Engineer: The target is a DUF5082 domain-containing protein from Lactobacillales: MTEKWEALNRKERQLSYQLEDIENTRFRAEQVLGDFENYDYGGRTISLNNAWDAAYGSKYATQLGEQGEQLHELRNQVFETFIDGVDELKHQARQIEDEMEAIYIAKRKESLK

The starting binder is a nanobody, numbered sequentially rather than by an antibody scheme: ELQLVESGGGLVQAGGSLTVSCAASGDISSIRILGWSRQAPGKERELVAEITSGGNTIYADTVKGRFTISRDNAKNTLYLQMNSLKPEDTAMYYCAASNGYRPGEYDHWGQGTQVTVSG

The two are predicted to dock like this:
């Protein structure tokens, strides 16, 4: 009984550390995603629109358009990678919380004996 | 600050049934542990039932098979259905909530509702 209780406590502590690490990582990833979105709009999008307006009708317009599309595609890939990563961290957190509920039930049953 | 308000207590005959409710002032869907405890005169408060956010339940041996805990997250309400009531079930029934997984540690309590079983 005492050994079973201590084993449950050790597993709960391990899961709690894992959950905290995952949630801290998710929080940081969400902050980076927000910062990237702000940088992308304020820097890349506005600057490319200004450059396009300046180059309109010139021999550089086609090249600038093609390079702008390549940057847009790369931005989308980075954004999707971060979104996918955040979704995976949310999934892992739910799995750990399910394990912690199972530990809670086991500990509660032991305490009621 | 989460507020919990119990209702539905009253006088009931032995063998009868009663449902008590606990209305929460906020969203209960993320609350990890919700539970009912009771305290009879001259006795220590004791666990009756708990339900986790995942729907897992625990009952005290004295009520197992007779009482059913449930939660309605859409209505932010916790229920305790009490069947086959005995005079020993007479007590003040308290609703409690915990945002953690520490057995017996609750962050919020209601004021209680009295259940009296006669006969």
């Amino acid at each position: 009984m005492t050994e079973k209780w201590e084993a449950l406590n050790r597993k709960e502590r391990q899961l709690s550390y894992q959950l905290e690490d995952i949630e801290n990582t998710r929080f940081r990833a969400e902050q980076v995603l927000g910062d990237f979105e702000n940088y992308d709009y304020g820097g890349r999008t506005i600057s490319l629109n200004n450059a396009w307006d300046a180059a309109y009708g010139s021999k550089y317009a086609t090249q600038l358009g093609e390079q702008g599309e390549q940057l847009h595609e790369l931005r989308n890939q980075v954004f999707e990678t971060f979104i996918d990563g955040v979704d995976e961290l949310k999934h892992q957190a739910r799995q750990i919380e399910d394990e912690m509920e199972a530990i809670y039930i086991a500990k509660r049953k032991e305490s009621l004996k | 600050e989460l507020q919990l308000v119990e209702s539905g207590g009253g006088l009931v005959q032995a063998g009868g049934s009663l449902t008590v409710s606990c209305a929460a002032s906020g969203d209960i869907s993320s609350i990890r542990i919700l539970g009912w405890s009771r305290q009879a005169p001259g006795k220590e408060r004791e666990l009756v039932a708990e339900i986790t956010s995942g729907g897992n339940t625990i009952y005290a041996d004295t009520v197992k098979g007779r009482f059913t805990i449930s939660r309605d997250n859409a209505k932010n309400t916790l229920y305790l259905q009490m069947n086959s009531l005995k005079p020993e079930d007479t007590a003040m029934y308290y609703c409690a909530a915990s945002n953690g997984y520490r057995p017996g540690e609750y962050d919020h309590w209601g004021q209680g509702t009295q259940v009296t079983v006669s006969g």

Analyst: All the structures and binding outcomes here are computed rather than measured.

Engineer: The binder's R32, in CDR1, forms a salt bridge with the target's E97. What is the predicted binding consequence of R32K?

Analyst: Improvement. Lysine keeps the salt bridge, and the binder's Y101 gains a hydrogen bond to the target's E101. The shorter positive side chain may let the neighbouring loops settle better. This variant becomes the reference.

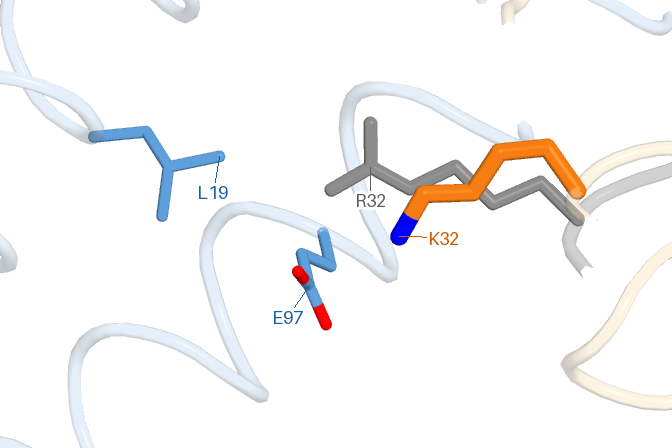
R32K is shown with the old side chain in gray, the new one in orange, and target residues L19 and E97 in blue. Each close-up shows one of several predicted models, with close polar atoms joined by dashes; the text follows the consensus of the predictions, so the two can differ.

Engineer: In CDR2, N56 hydrogen-bonds to the target's E101 and rests against its I105, while G104 in CDR3 only grazes the target's R108. Hypothetically, would N56H with G104E make binding worse or better?

Analyst: Worse, by prediction, so the reference stays. H56 touches E101 and I105 without the hydrogen bond, and E104 finds no lasting partner. The binder's L47 gains contact with R108, but its S53, Y101 and Y106 lose hydrogen bonds to the target. That thinner polar network may explain the decline, though neither swap can be blamed alone.

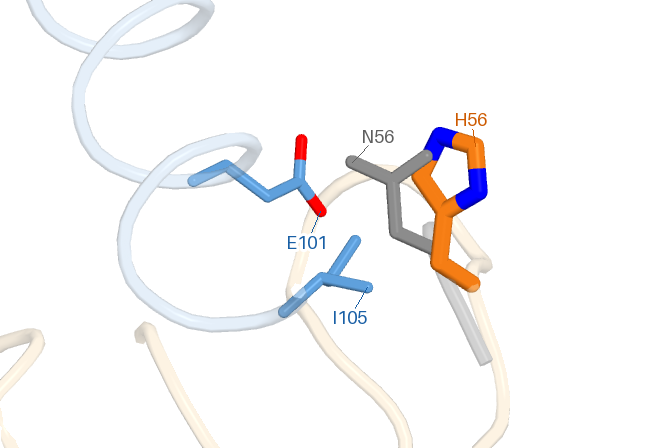
N56H is shown with target residues E101 and I105.

Engineer: The binder's T52 hydrogen-bonds to the target's E101 and lies against both it and Y104, which the binder's R102 just brushes. Briefly, what is the expected effect of T52S with R102S?

Analyst: They are expected to diminish binding greatly, and the binder can no longer be placed reliably. Serine keeps threonine's hydroxyl but lacks its methyl group, so lost packing is plausible. R102S could also contribute.

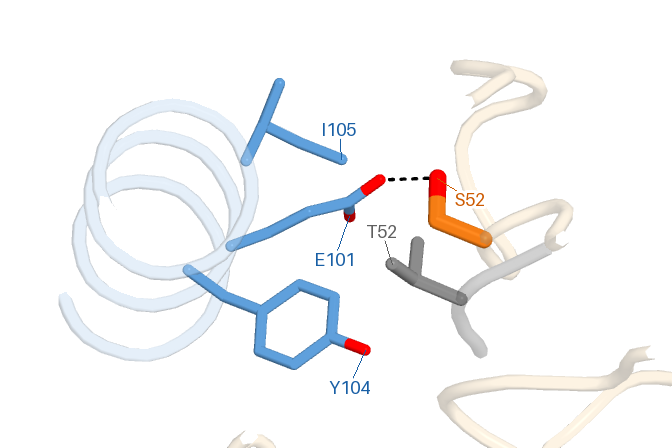
T52S is shown with target residues E101, Y104 and I105.

Engineer: P103 in CDR3 sits against the target's Y104 and K107. Would P103W tighten or loosen the grip?

Analyst: Tighten it considerably, in the prediction. Tryptophan keeps those contacts, reaches the target's W5, R108 and S111, and makes a backbone hydrogen bond with its E12. The binder's L47 also meets R108, while its S53, Y101 and Y106 lose hydrogen bonds. The broad ring probably covers enough helical surface to outweigh those losses. The reference now carries R32K and P103W.

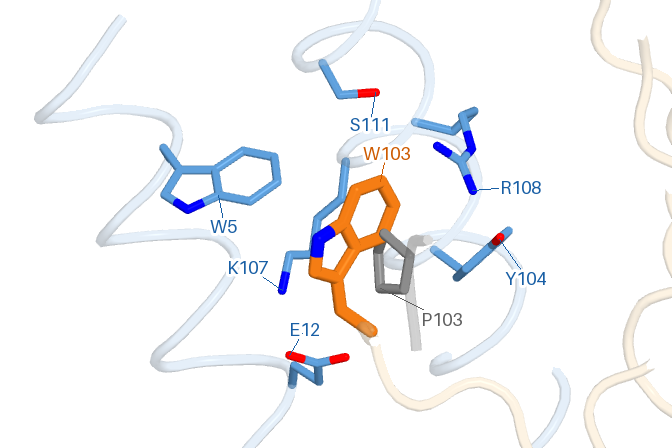
P103W is shown with target residues W5, E12, Y104, K107, R108 and S111, with the old binder laid onto the new pose.

Engineer: The binder's T52 still touches and hydrogen-bonds to the target's E101. Would replacing the reference with the T52N variant improve our hit?

Analyst: No, a large predicted setback, with no dependable binding arrangement. Asparagine can form hydrogen bonds too, so polarity alone seems insufficient here. Its amide may fit the helix less well than threonine's compact, branched side chain.

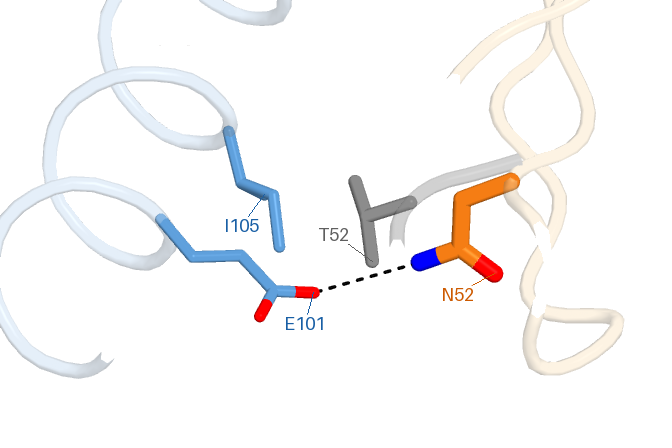
T52N is shown with target residues E101 and I105.

Engineer: G54 in CDR2 makes a backbone hydrogen bond to the target's E101. What is the predicted effect of G54K on binding?

Analyst: None. Lysine lies against E101 and forms a salt bridge with the target's D98, while the backbone bond goes and the binder's T52 gains contact with the target's I105. The gains may simply offset the loss, and the swap is not kept.

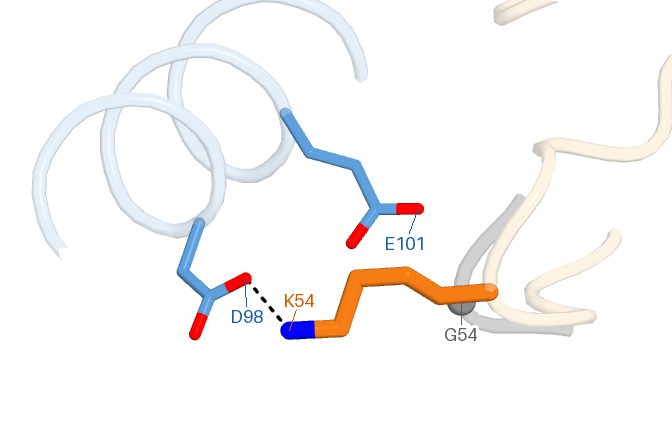
G54K is shown with target residues D98 and E101.

Engineer: Y59 in CDR2 has only glancing contact with the target's L112. Would Y59L make this a worse binder or a better one?

Analyst: Neither, as modelled. Leucine likewise just skims L112, so this position probably lies too far toward the edge for the exchange to matter. The reference keeps Y59.

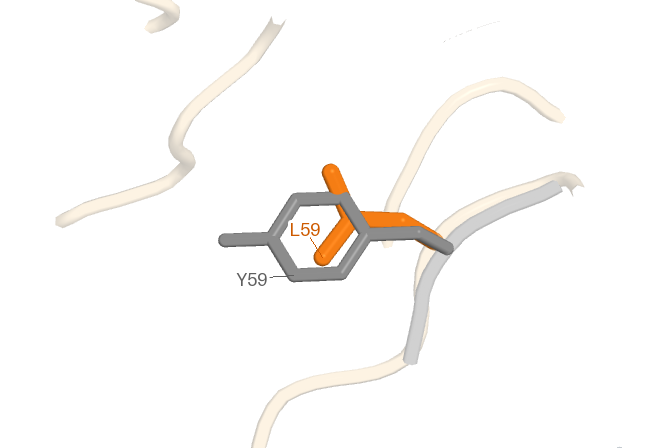
Y59L is shown, with no target residue close enough to be drawn.

Engineer: The binder's Y101, in CDR3, lies across the target's M100, E101 and Y104. For my report, what is the expected effect of Y101V?

Analyst: It is expected to diminish binding sharply. Valine holds no steady contact with the target. The binder's W103 also shifts, leaving the target's W5, E12 and K107 for its E97, M100 and E101. This suggests that tyrosine both covers a patch valine cannot reach and keeps CDR3 in position.

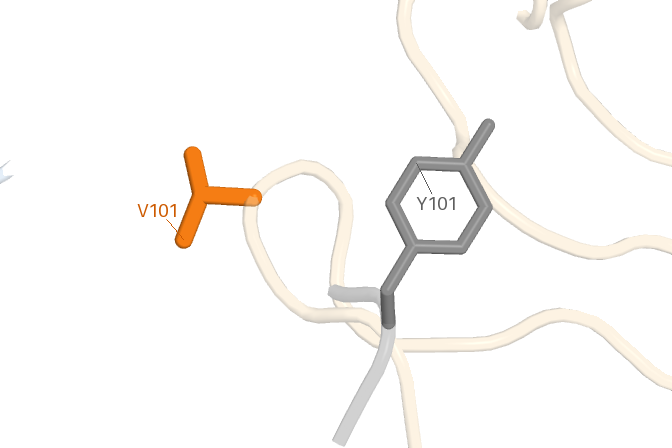
Y101V is shown with the old binder laid onto the new pose and no target residue near enough to be drawn.

Engineer: Back at the binder's G54, with its backbone bond to the target's E101, would G54S tighten or loosen the grip?

Analyst: Neither, the prediction suggests. Serine also hydrogen-bonds to E101, so it seems to do much the same job as glycine. The reference is unchanged.

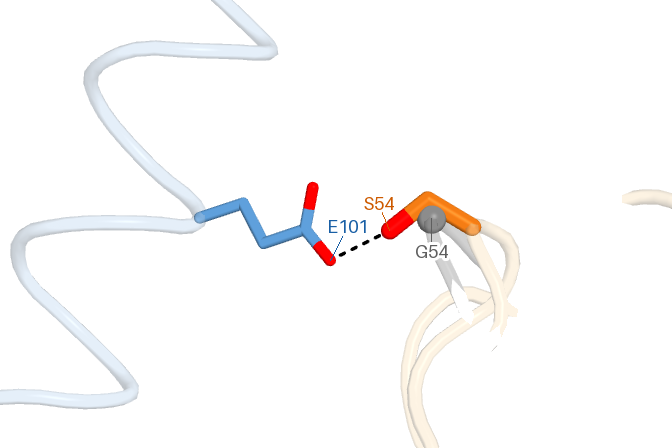
G54S is shown with target residue E101.

Engineer: E50 in CDR2 nestles against the target's Y104 and R108, with a hydrogen bond to the tyrosine and a salt bridge to the arginine. Would moving to E50L improve our hit?

Analyst: No, a major setback is predicted. Leucine still touches both residues but can make neither polar interaction. The binder's T52 gains contact with the target's I105, while framework residue L47 loses the target's L112. Filling the space is apparently not enough, and the carboxylate is probably what this site needs.

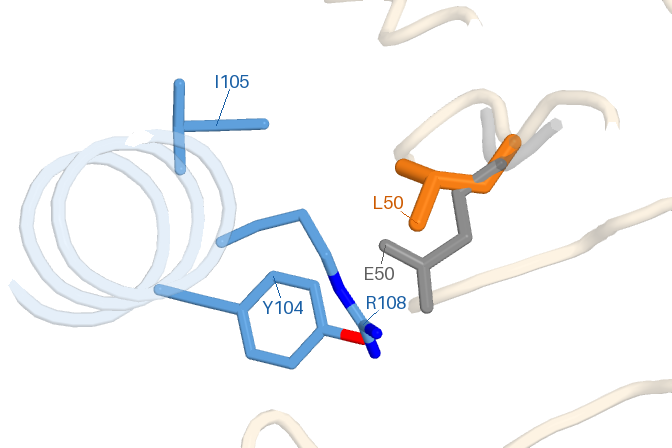
E50L is shown with target residues Y104, I105 and R108.

Engineer: The binder's N56 bonds to the target's E101 and touches I105, while I58, also in CDR2, leans on the target's I105 and R108. How would you sum up the predicted consequence of N56G with I58G?

Analyst: Decline, and a steep one. No trustworthy placement of the binder emerges. Glycines remove the side chains covering I105 and may make this stretch floppier, but the effects of the two swaps cannot be separated.

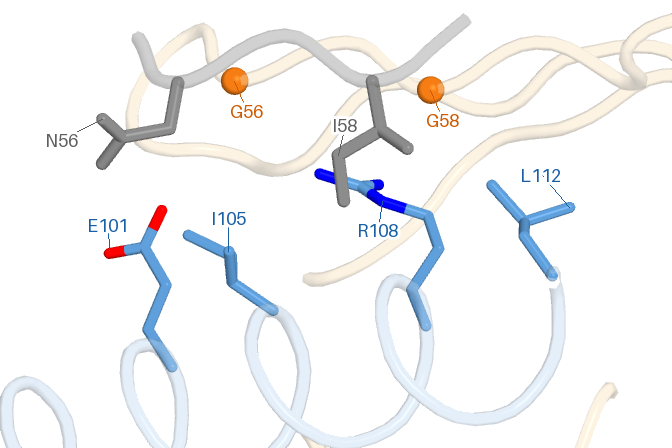
I58G and N56G are shown with target residues E101, I105, R108 and L112.

Engineer: Hypothetically, would G54T be better or worse than the binder's glycine, with its backbone bond to the target's E101?

Analyst: Neither better nor worse in predicted binding. Threonine hydrogen-bonds to E101 and rests against it. With lysine and serine also neutral, the position appears to have room for a side chain without needing one. G54 stays.

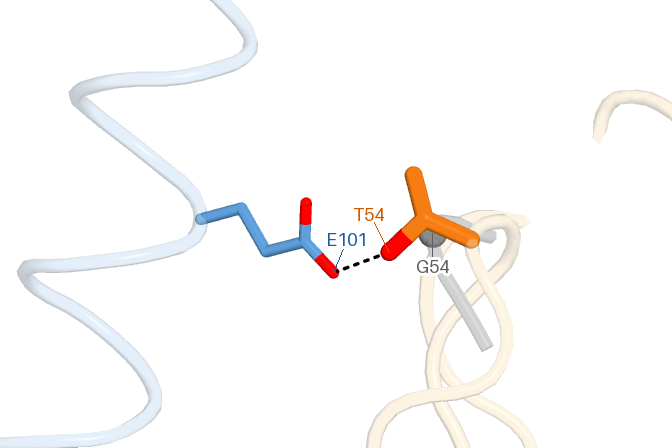
G54T is shown with target residue E101.

Engineer: The binder's T52 and N56 both hydrogen-bond to the target's E101, with T52 also pressed against it and N56 against the target's I105. What is the expected effect of T52Y with N56D?

Analyst: They are expected to enhance binding. Both positions give up their hydrogen bonds, but Y52 spreads over the target's E101, Y104 and I105, and D56 stays against I105. The binder's S53 now bonds to E101 through backbone and side chain, and its I58 reaches the target's K109, though its E50 loses packing against Y104.

Wider coverage, with S53 taking over the polar role, may explain the gain, but the credit belongs to the pair. Both swaps join R32K and P103W in the reference.

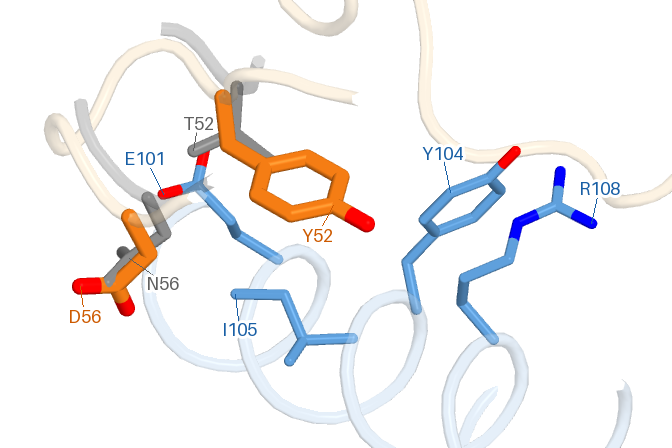
T52Y and N56D are shown with target residues E101, Y104, I105 and R108.

Engineer: With the binder's Y52 now covering the target's E101, Y104 and I105, would Y52W tighten or loosen the grip?

Analyst: Loosen it greatly, according to the prediction. The complex is too uncertain to read contacts from. Tryptophan's fused rings may be too bulky or the wrong shape for a space that accepts tyrosine.

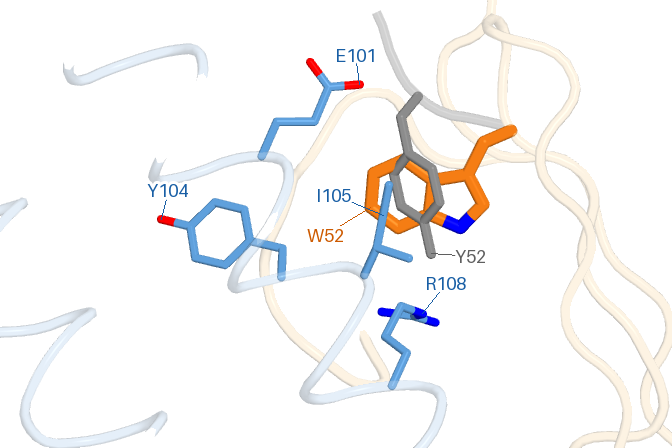
Y52W is shown with target residues E101, Y104, I105 and R108.

Engineer: I33 in CDR1 rests on the target's Y104. Would trading the reference for the I33F variant improve our hit?

Analyst: No, it is a large computed setback, leaving no convincing bound arrangement. Both side chains are hydrophobic, so shape is the likelier issue. Several binder residues already surround Y104, and a rigid phenyl ring may crowd them.

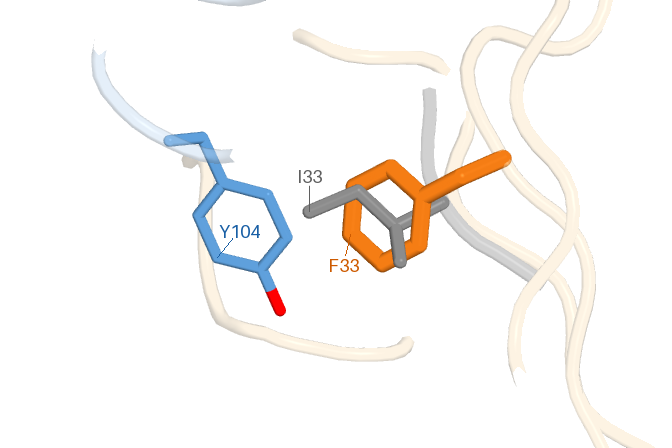
I33F is shown with target residue Y104.

Engineer: Take the binder's Y52 again, against the target's E101, Y104 and I105. In a word or two, what is the predicted consequence of Y52Q?

Analyst: Steep decline. The binder has no well-defined position on the target. Flexible, polar glutamine probably cannot replace the flat surface of the ring. D56 is still present, so that swap does not sustain the gain regardless of what sits at 52.

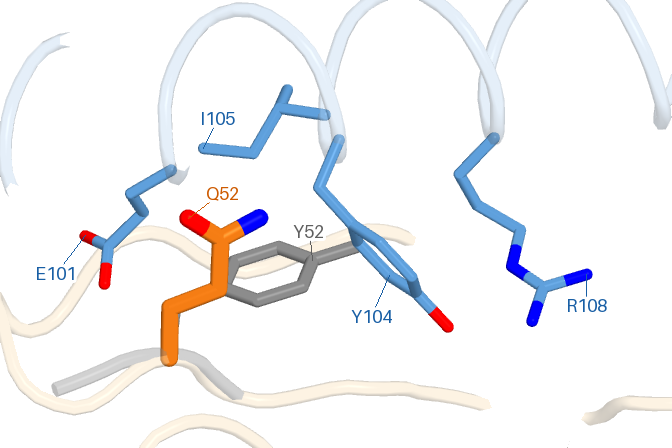
Y52Q is shown with target residues E101, Y104, I105 and R108, with the variant laid onto the earlier design's pose.

Engineer: The binder's Y59 still only brushes the target's L112. On the present reference, would Y59L make binding worse or better?

Analyst: Neither, by prediction. Leucine again makes only marginal contact, so the nearby CDR2 swaps do not seem to have given this position a larger role. Y59 stays.

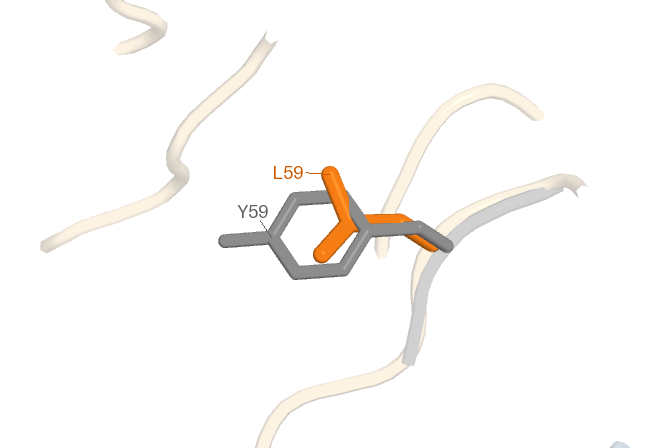
Y59L is shown, with no target residue near enough to appear.

Engineer: Which design comes out best overall?

Analyst: The one carrying R32K, T52Y, N56D and P103W. It is predicted to bind far better than the starting nanobody, with moderate confidence in the modelled interface. Its sequence is: ELQLVESGGGLVQAGGSLTVSCAASGDISSIKILGWSRQAPGKERELVAEIYSGGDTIYADTVKGRFTISRDNAKNTLYLQMNSLKPEDTAMYYCAASNGYRWGEYDHWGQGTQVTVSG

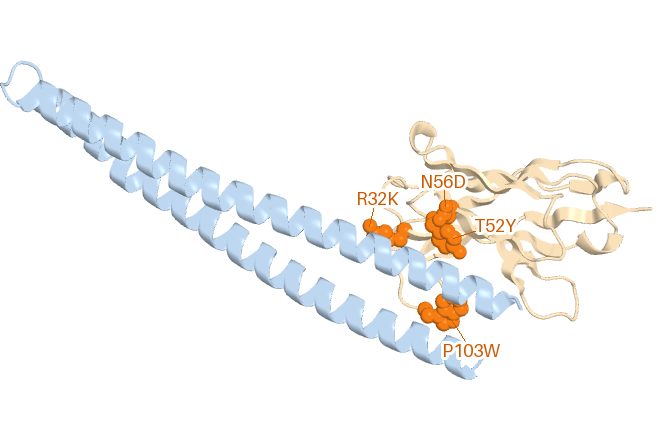
The whole final complex is shown with the target in pale blue, the binder in pale orange, and the side chains that differ from the start as orange spheres.

Engineer: What does this target want from a binder?

Analyst: The predictions favor close coverage of the target's helical face from E97 to L112, with aromatic side chains matched to each site. On the binder, that means tryptophan at 103 to reach the target's W5, Y104, K107, R108 and S111, and tyrosine at 101 to cover the patch around the target's M100. Tyrosine at 52, introduced with aspartate at 56, spans the target's E101, Y104 and I105. The binder's I33, L47 and I58 supply the surrounding aliphatic contacts.

They also favor partners for the target's charges. Lysine at binder position 32 does better than arginine opposite E97, glutamate at 50 pairs with R108 while bonding to Y104, and the binder's S53 and G54 offer hydrogen bonds to E101. Positions 54 and 59 tolerate the swaps tried but gain nothing, even from a new salt bridge at 54.

The changes they disfavor are replacing the charge at 50 with leucine, shrinking 101 to valine, enlarging 33 to phenylalanine, and putting asparagine, glutamine or tryptophan at 52. The pairs T52S with R102S, N56H with G104E, and N56G with I58G also fare worse. Added bulk appears to improve predicted binding only where its shape suits the available surface.